# Edits to an antibody Fv against a fimbrial operon regulator from Enterobacterales

Target (residues cited without a prefix): MEINNFSLNFEYISERKIFCHSIGYELFLLRQRNSMTGAELGKLLNISQQQISRYERGINKIPIDILFHILNIFDISISDFFEKVSKRVITLKYKIKYDSDNNIPFFENII

Starting Fv (heavy chain H: and light chain L:, each numbered sequentially): VH: EVQLVESGGGLVKPGGSLRLSCAASGFILRLHQMHWVRQTPEKRLEWVATIEDPNSETYFPDSVKGRFTISRDNAKNSLYLQMNSLRAEDTAVYYCARLIEYFPGRILLILTVWGQGTTVTVSS VL: DIVMTQTPLSLSVTPGQPASISCKSSQRLPESDGDTFLNWYLQKPGQSPQLLIYYASKRASGVPDRFSGSGSGTDFTLKISRVEAEDVGVYYCMQTGLYPYTFGGGTKVEIK

Backbone model:
Amino acid sequence: MEINNFSLNFEYISERKIFCHSIGYELFLLRQRNSMTGAELGKLLNISQQQISRYERGINKIPIDILFHILNIFDISISDFFEKVSKRVITLKYKIKYDSDNNIPFFENII
Amino acid sequence: EVQLVESGGGLVKPGGSLRLSCAASGFILRLHQMHWVRQTPEKRLEWVATIEDPNSETYFPDSVKGRFTISRDNAKNSLYLQMNSLRAEDTAVYYCARLIEYFPGRILLILTVWGQGTTVTVSS
Amino acid sequence: DIVMTQTPLSLSVTPGQPASISCKSSQRLPESDGDTFLNWYLQKPGQSPQLLIYYASKRASGVPDRFSGSGSGTDFTLKISRVEAEDVGVYYCMQTGLYPYTFGGGTKVEIK
């Protein structure tokens, strides 16, 4: 069994997952800030509430045309949105490293 | 150990101001979404402020919007609630709380760590 | 705003007997892939609130299995299968699906 190949692939996937999660979560916050339910947003985009949830959780990679449609609905510029995403990516990478260096489980494990 | 300790409560007259502090230990405060929640003498709980990481976006219910502000001091690992134009109905125990936003593949939004609270009394 | 209505306002329960607390929302609560942003808290006398249930039905770490949550949409229930002396306090439901975050009015549970 090639543990080194697994470790390298896992690390690469984690970085891509951090990016996808950061986009999704910033979209979630944008929707929540505007007091809009996932069902309401889905109706505007003609997609299901479940698909909205999967984008927001970073489980499904969001198509860029759907992303830009969402940003247009909330009247947010592409540059402002991705500035927020970039800060979240950097902050999340730091938090993961800090928790690892201090033997704290990834993300809060209080639940 | 993750811990939150509030301070700065006291007696204040209507129209006055008060600043509450919340010292965090066991975690880096600016990496987390933080909230203030108050409990009235009737034991009702009311959310009163949010500050979101990392973009420092803030939110308030209409009952306190324009009168309260929330901030943090990263060097002191502390959260603050500035309360202005205080009214009798602002009398409450004020808690700071940390919200767990997220696990991989899950959005949680759960207030899990609460301080012990600090009492604010607004009366003539 | 989503109004959260709890009933009853208080319960007096003989030790070992069940208790049931209702929480109704003024509109369907938001979900994330079937998981509702509805939490239950217990505030014991002289303490701050403590998480019991998240996602309407999931027990938080260290919460005894005599506590269970259920419901979806607008109707949610917390059940205590056998009330013990340590369960005394005020129970609150809370939604975090939309701002403003809102709590139910509370249900005081006492031992008779």
């Amino acid at each position: 069994m090639e543990i080194n190949n697994f470790s390298l692939n896992f690390e690469y996937i984690s970085e891509r997952k951090i990016f996808c999660h950061s986009i999704g979560y910033e979209l979630f916050l944008l929707r929540q800030r505007n007091s809009m339910t996932g069902a309401e947003l889905g109706k505007l985009l003609n997609i299901s509430q479940q698909q909205i949830s999967r984008y927001e959780r970073g489980i499904n990679k969001i198509p860029i045309d759907i992303l830009f449609h969402i940003l247009n609905i909330f009247d947010i510029s592409i540059s402002d949105f991705f500035e927020k995403v970039s800060k979240r990516v950097i902050t999340l990478k730091y938090k993961i490293k800090y928790d690892s260096d201090n033997n704290i489980p990834f993300f809060e494990n209080i639940i | 150990e993750v811990q939150l300790v509030e301070s700065g409560g006291g007696l204040v007259k209507p129209g006055g101001s008060l600043r509450l502090s919340c010292a965090a230990s066991g975690f880096i405060l600016r990496l987390h979404q933080m909230h203030w929640v108050r409990q009235t003498p009737e034991k009702r709980l009311e959310w009163v402020a949010t500050i979101e990481d990392p973009n420092s976006e803030t939110y308030f219910p209409d009952s306190v919007k324009g009168r309260f502000t929330i901030s943090r001091d990263n060097a002191k690992n502390s959260l603050y609630l500035q309360m202005n134009s205080l009214r009798a109905e602002d009398t409450a125990v004020y808690y700071c709380a940390r919200l767990i936003e997220y696990f991989p593949g899950r959005i949680l939004l759960i207030l899990t760590v609460w301080g012990q609270g600090t009492t604010v009394t607004v009366s003539s | 705003d989503i109004v959260m209505t709890q009933t009853p306002l208080s319960l007096s329960v003989t030790p070992g007997q069940p208790a049931s607390i209702s929480c109704k929302s003024s509109q369907r609560l938001p979900e994330s892939d079937g998981d509702t942003f509805l939490n239950w808290y217990l505030q014991k006398p002289g303490q701050s609130p403590q998480l019991l249930i998240y996602y309407a039905s999931k027990r938080a770490s260290g919460v005894p299995d005599r506590f269970s949550g259920s419901g979806s949409g607008t109707d949610f229930t917390l059940k205590i299968s056998r009330v013990e002396a340590e369960d005394v306090g005020v129970y609150y439901c809370m939604q975090t699906g939309l701002y403003p975050y809102t709590f139910g009015g509370g249900t005081k549970v006492e031992i008779k």

All structures and effects described here come from computational prediction, and none is measured.

(1) The starting Fv is the template for H:aspartate 53 to proline and H:glutamate 101 to aspartate. H:Asp53 has a backbone hydrogen bond to Arg88, and H:Glu101 hydrogen-bonds to Tyr25. The variant shows essentially unchanged predicted binding and is not kept. The Arg88 bond survives, while H:Asp101 trades its hydrogen bond for a Lys95 salt bridge, perhaps an even exchange.

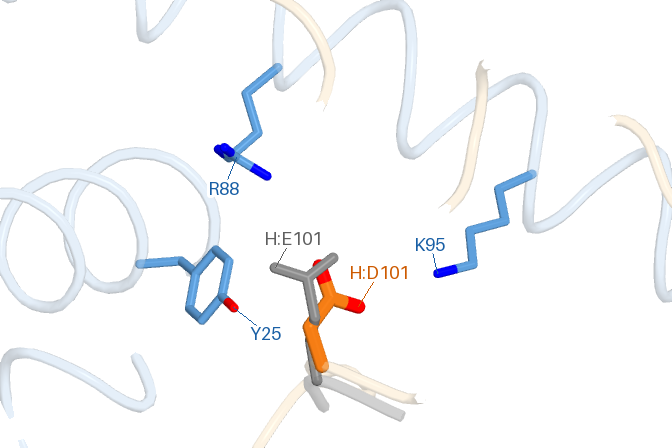
H:glutamate 101 to aspartate, with the old side chain gray, the new one orange, and target Tyr25, Arg88 and Lys95 blue. Dashes in these pictures mark polar contacts in a single prediction; a bond that most other predictions lack is treated as absent in the text.

(2) The edits are H:asparagine 55 to aspartate, H:tyrosine 102 to leucine, H:phenylalanine 103 to arginine and L:phenylalanine 37 to tyrosine. H:Asn55 hydrogen-bonds to Glu26, and the aromatic residues touch His21, Phe107 and Phe28, respectively. The predicted effect is a looser hold, so the template stays. H:Asp55 pairs with Lys84 and Lys87, H:Leu102 meets Tyr25 and Phe107, and H:Arg103 shifts to Asn109 and Ile111. Losing the Glu26 and His21 contacts may outweigh these gains, although no edit is isolated.

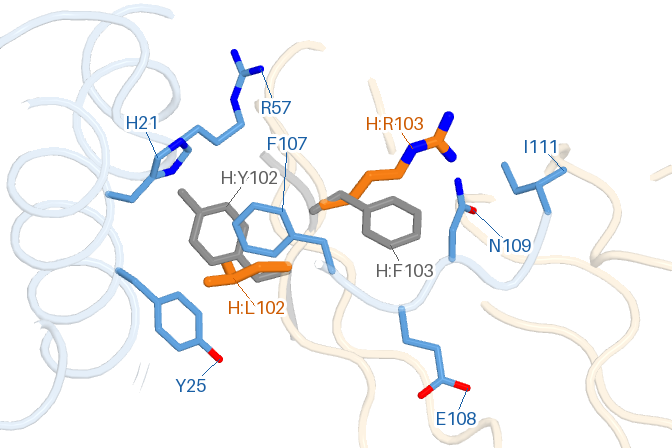
H:phenylalanine 103 to arginine and H:tyrosine 102 to leucine, with His21, Tyr25, Phe107 and Ile111.

(3) H:proline 104 to phenylalanine replaces a residue without a persistent target contact. This binder is predicted to be comparable to the template and is set aside. The ring lies against Ile13, His21, Leu92 and Ile96, and the contacts do not explain why this largely hydrophobic packing brings no gain.

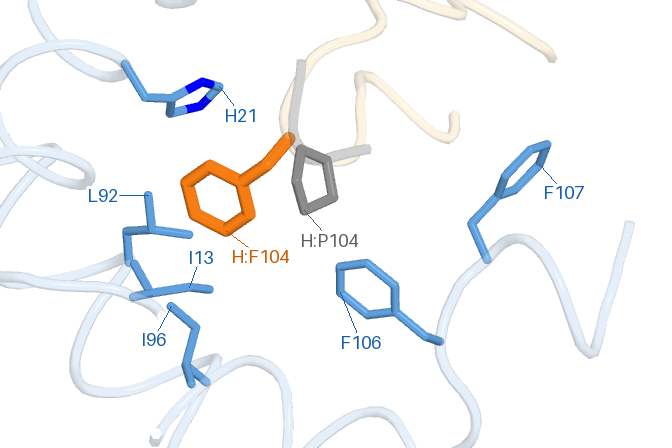
H:proline 104 to phenylalanine, with Ile13, His21, Leu92 and Ile96.

(4) L:tyrosine 99 to arginine alters a residue that rests on Gln32 and has a backbone hydrogen bond to Ser35. The edit is predicted to leave binding about the same and is dropped. Both contacts persist despite the nearby like charge of Arg33, suggesting that neither needs the ring.

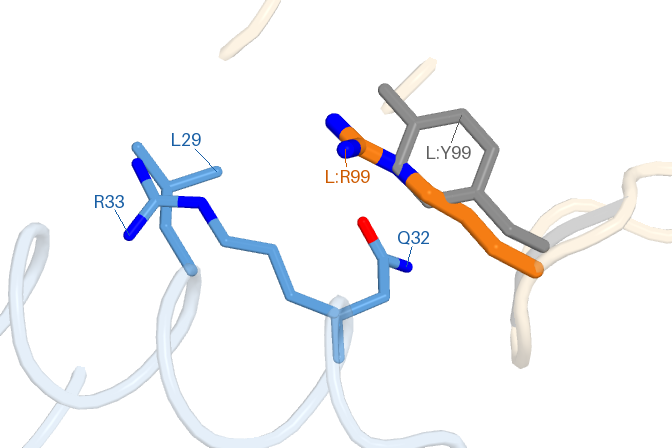
L:tyrosine 99 to arginine, with Leu29, Gln32 and Arg33.

(5) H:tyrosine 102 to phenylalanine accompanies L:glutamate 31 to aspartate, L:tyrosine 54 to phenylalanine and L:serine 61 to isoleucine. H:Tyr102 touches His21, L:Glu31 grazes Gln49, and L:Tyr54 and, marginally, L:Ser61 meet Ile111. The variant shows similar predicted binding and is not kept. H:Phe102 adds Tyr25, Leu92 and Phe106, and L:Ile61 contacts Asn109 and Ile111. Extra nonpolar contact here appears to offer little.

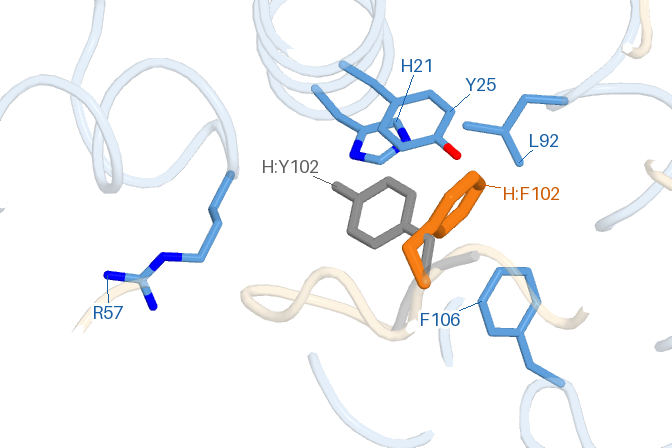
H:tyrosine 102 to phenylalanine, with His21, Tyr25, Leu92 and Phe106.

(6) The edits are H:histidine 32 to aspartate, H:proline 54 to glutamate, H:glutamate 57 to aspartate and L:aspartate 33 to asparagine. H:His32 grazes Lys95, H:Pro54 lies against Lys87, Arg88 and Thr91, and the acids pair with Lys84 and Arg57, respectively. The modelled hold is looser, and the template stays. H:Asp32 gains a Lys95 salt bridge and H:Asp57 retains Lys84, but H:Glu54 keeps only Thr91. Neutral L:Asn33 loses the Arg57 salt bridge, and backbone bonds to Arg57 and Arg88 disappear. These losses may jointly explain the result.

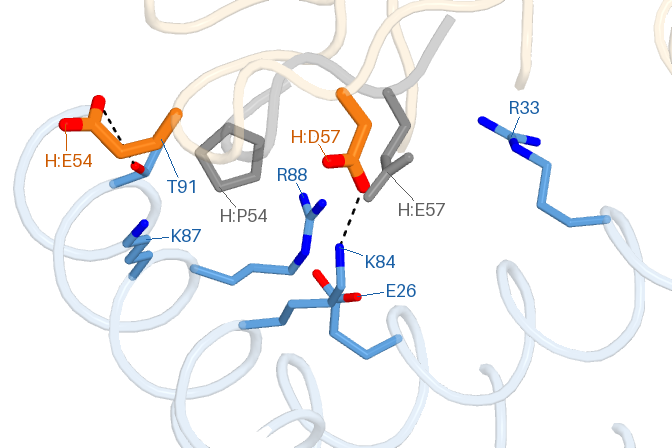
H:proline 54 to glutamate and H:glutamate 57 to aspartate, with Lys84, Lys87, Arg88 and Thr91.

(7) H:isoleucine 100 to arginine and H:leucine 108 to arginine both fall in CDR-H3. H:Ile100 contacts the target's terminal Ile110 and Ile111, and H:Leu108 brushes Ile111. This binder is predicted to be far weaker than the template and is discarded. H:Arg100 has no lasting contact, although H:Arg108 touches Ile111 and bonds to the Glu108 backbone. Charged side chains probably suit this hydrophobic tail poorly, but either edit could be responsible.

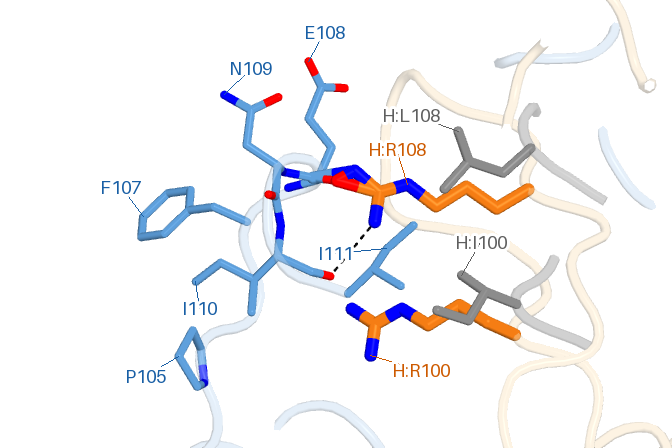
H:isoleucine 100 to arginine and H:leucine 108 to arginine, with Glu108, Ile110 and Ile111.

(8) The edits are H:isoleucine 28 to aspartate, H:isoleucine 100 to methionine, H:glycine 105 to tryptophan and L:alanine 60 to isoleucine. H:Ile28 contacts Tyr94 and Tyr98, H:Ile100 and, faintly, L:Ala60 meet the tail, and H:Gly105 has a backbone bond to Arg57. The set is predicted to leave binding much the same and is dropped. H:Asp28 only skims the tyrosines and H:Trp105 leaves Arg57 for Lys17, while H:Met100 and L:Ile60 both contact Ile110. Nonpolar packing on the tail and a new salt bridge from L:Asp33 to Arg54 may offset the losses.

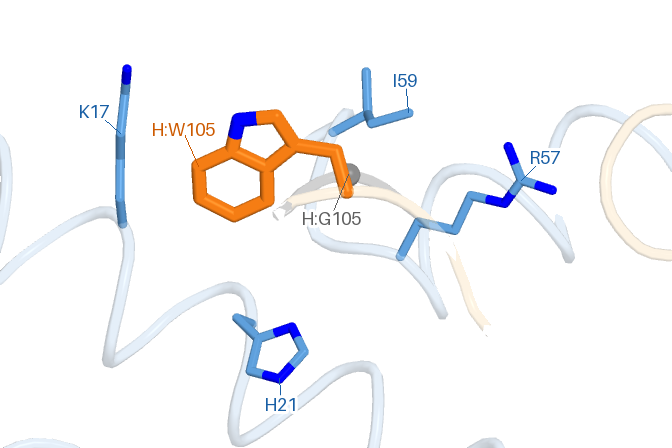
H:glycine 105 to tryptophan, with Lys17, His21 and Arg57.

(9) H:isoleucine 107 to lysine changes a CDR-H3 residue seated among Tyr25, Phe28, Glu56 and Arg57. The variant shows far poorer predicted binding and is discarded. The lysine keeps Phe28 and pairs with Glu56, but loses Tyr25 and Arg57 and approaches the positive Arg31. A salt bridge apparently cannot replace hydrophobic packing at this site.

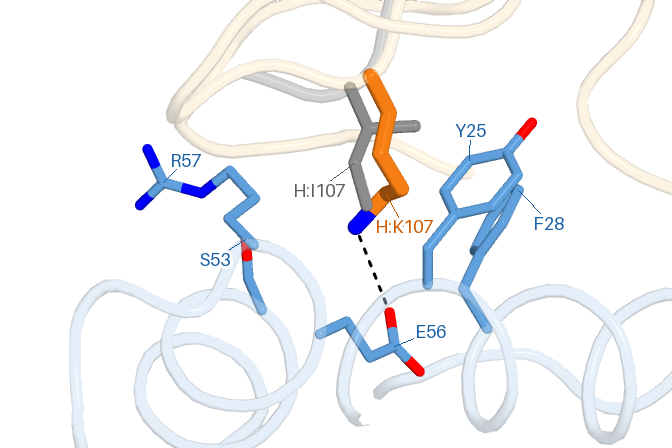
H:isoleucine 107 to lysine, with Tyr25, Phe28, Glu56 and Arg57.

(10) H:glycine 105 to glutamate and L:phenylalanine 37 to leucine alter residues that contact Arg57 and Phe28, respectively. The computed hold is neither clearly tighter nor looser, so the template stays. H:Glu105 keeps the backbone bond and reaches Ile59, whereas L:Leu37 loses Phe28. That aromatic contact seems dispensable, or is compensated elsewhere.

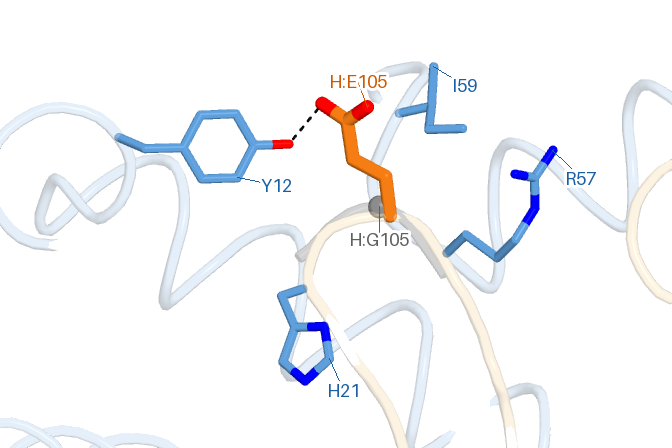
H:glycine 105 to glutamate, with Arg57 and Ile59.

(11) H:glutamate 52 to phenylalanine removes an acid that touches Leu29 and pairs with Arg33. This binder is predicted to be comparable to the template and is set aside. The ring lies against both residues, and H:Glu57 takes up a salt bridge with Arg33, which may cover the loss.

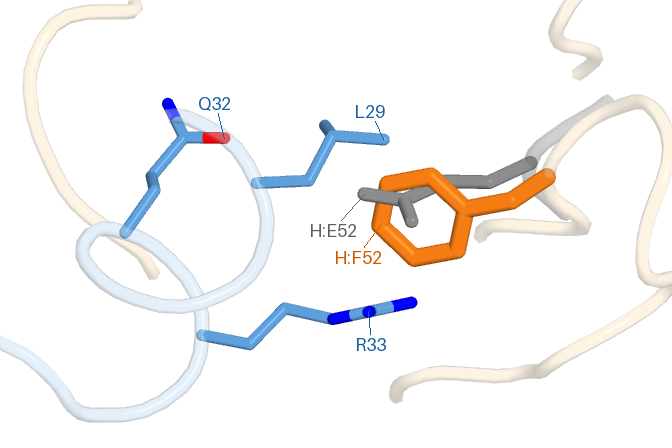
H:glutamate 52 to phenylalanine, with Leu29, Gln32 and Arg33.

(12) H:proline 54 to alanine trims the CDR-H2 residue facing Lys87, Arg88 and Thr91. The edit is predicted to strengthen binding, and the variant becomes the template. Alanine retains only Arg88, while H:Asp53 reaches Thr91 and H:Glu52 switches its salt bridge from Arg33 to Arg88. A small residue free of proline's backbone constraint may let the loop settle better, although the contacts show no obvious net gain.

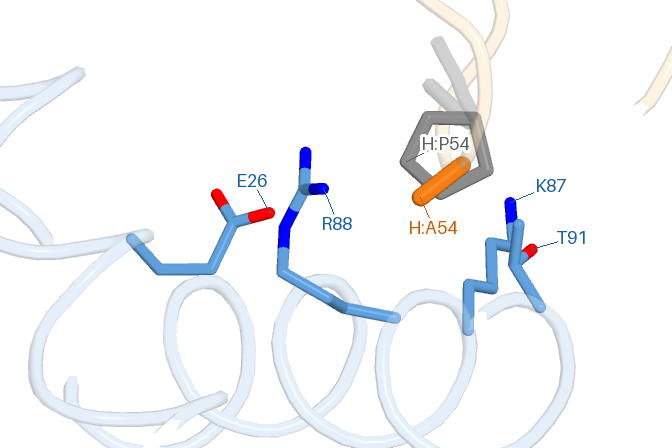
H:proline 54 to alanine, with Lys87, Arg88 and Thr91.

(13) The edits are H:glutamate 57 to isoleucine, H:proline 104 to phenylalanine, H:arginine 106 to lysine and L:tyrosine 99 to arginine. In this template H:Glu57 pairs with Arg33 and Lys84, H:Pro104 grazes Ile13, H:Arg106 grazes Arg57, and L:Tyr99 rests on Gln32. The predicted effect is a tighter hold, and all four edits enter the template. H:Ile57 lies along Lys84, while the other new residues make little or no contact. H:Glu52 returns from Arg88 to Arg33, away from the like-charged Glu26. Relief of that repulsion may help, but no single edit can be credited.

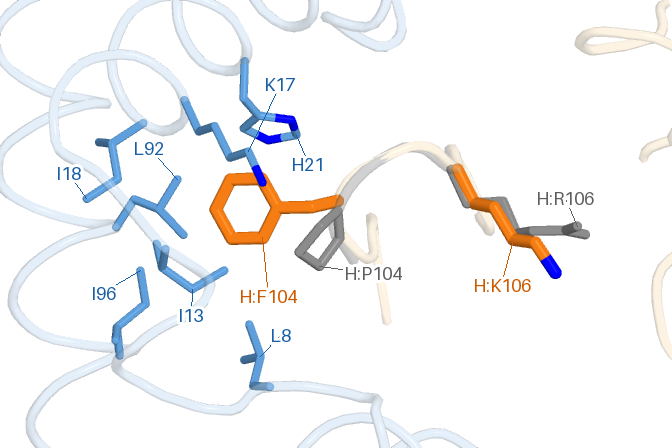
H:proline 104 to phenylalanine and H:arginine 106 to lysine, with Ile13, Lys17 and His21.

(14) H:isoleucine 110 to leucine and L:glycine 34 to aspartate replace residues that lack stable target contacts. The variant shows better predicted binding and becomes the template. H:Leu110 reaches Ile111, and although L:Asp34 stays out of contact, its neighbour L:Asp33 gains a backbone bond to Gln49. Lys95 also gains bonds with H:Leu31 and H:Asp53. Leucine's shape may fit the tail better, though indirect effects of either edit are plausible.

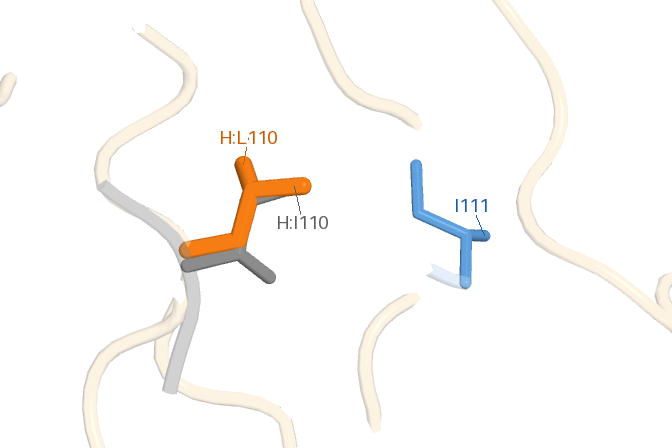
H:isoleucine 110 to leucine, with Ile111.

(15) H:glutamate 101 to aspartate shortens a side chain that now bonds to both Tyr25 and Lys95. This binder is predicted to be comparable to the template and is not kept. Aspartate preserves the hydrogen bond and the salt bridge, so either acid seems able to serve.

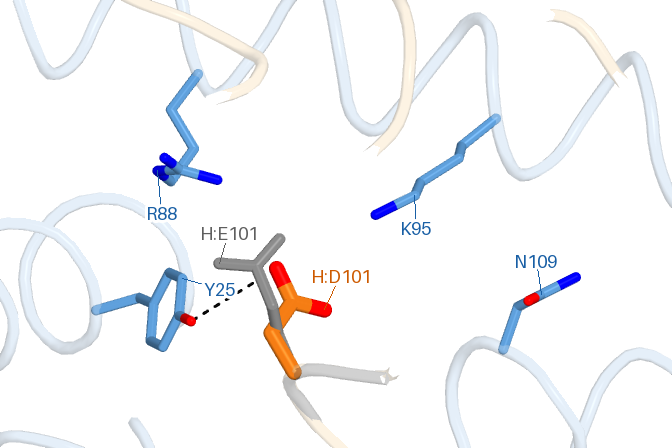
H:glutamate 101 to aspartate, with Tyr25, Arg88 and Lys95.

(16) H:histidine 32 to tyrosine joins H:glutamate 101 to aspartate. The histidine only brushes Lys95, while the glutamate engages Lys95 and Tyr25. The pair is predicted to leave binding about the same, and the template stays. H:Tyr32 rests against Lys95 and H:Phe104 gains packing, but Lys95 loses its salt bridges to H:Asp53 and H:Asp101. These changes may cancel.

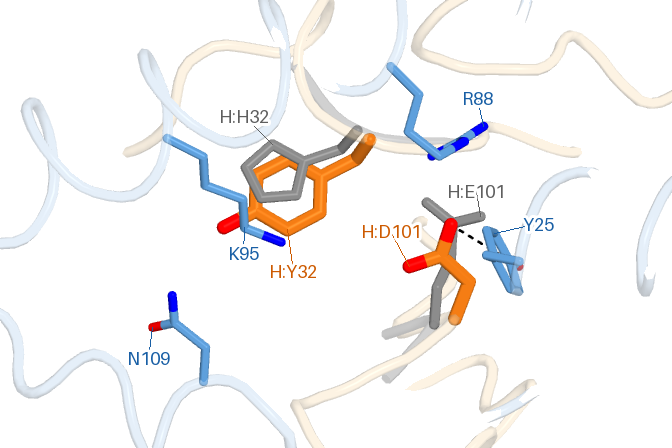
H:glutamate 101 to aspartate and H:histidine 32 to tyrosine, with Tyr25 and Lys95.

Variant 14 is the best design overall and is predicted to bind far better than the starting Fv. It carries H:Ala54, H:Ile57, H:Phe104, H:Lys106, H:Leu110, L:Asp34 and L:Arg99.

Final Fv: VH: EVQLVESGGGLVKPGGSLRLSCAASGFILRLHQMHWVRQTPEKRLEWVATIEDANSITYFPDSVKGRFTISRDNAKNSLYLQMNSLRAEDTAVYYCARLIEYFFGKILLLLTVWGQGTTVTVSS VL: DIVMTQTPLSLSVTPGQPASISCKSSQRLPESDDDTFLNWYLQKPGQSPQLLIYYASKRASGVPDRFSGSGSGTDFTLKISRVEAEDVGVYYCMQTGLRPYTFGGGTKVEIK

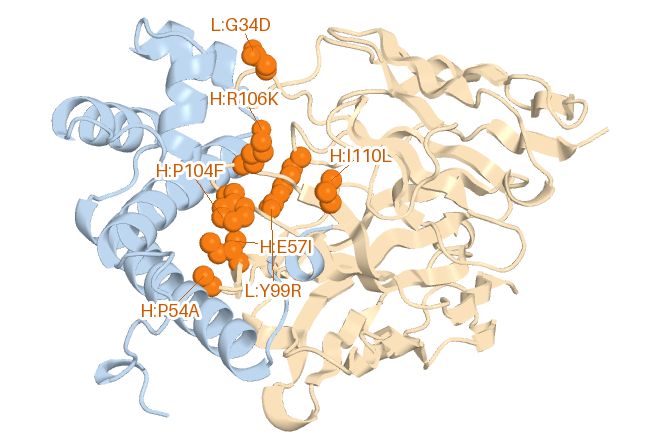
The final complex, with the target pale blue, the binder pale orange and side chains that differ from the start as orange spheres.

The predictions favor a hydrophobic CDR-H3 core, with H:Ile107 against Tyr25 and Phe28, H:Leu109 on Phe28 and an aromatic residue at H:102 beside His21. They also favor nonpolar residues, such as H:Leu110, near the target's tail. Around this core, acids meet the target's basic residues: H:Glu52 pairs with Arg33, H:Asp53 with Arg88 and Lys95, either acid at H:101 with Lys95, and L:Asp33 with Arg54 and Arg57, although those at H:52 and H:53 appear replaceable in the starting Fv. Alanine is preferred to proline at H:54, and H:Asn55 supplies a hydrogen bond to Glu26.

The clearest things to avoid are lysine at H:107 and paired arginines at H:100 and H:108. Removing the charge at L:33 or the amide at H:55 is suspect, but only from combined edits. Added bulk at H:104 or H:105 brings no evident benefit in itself, and a new contact alone is a poor guide to stronger predicted binding.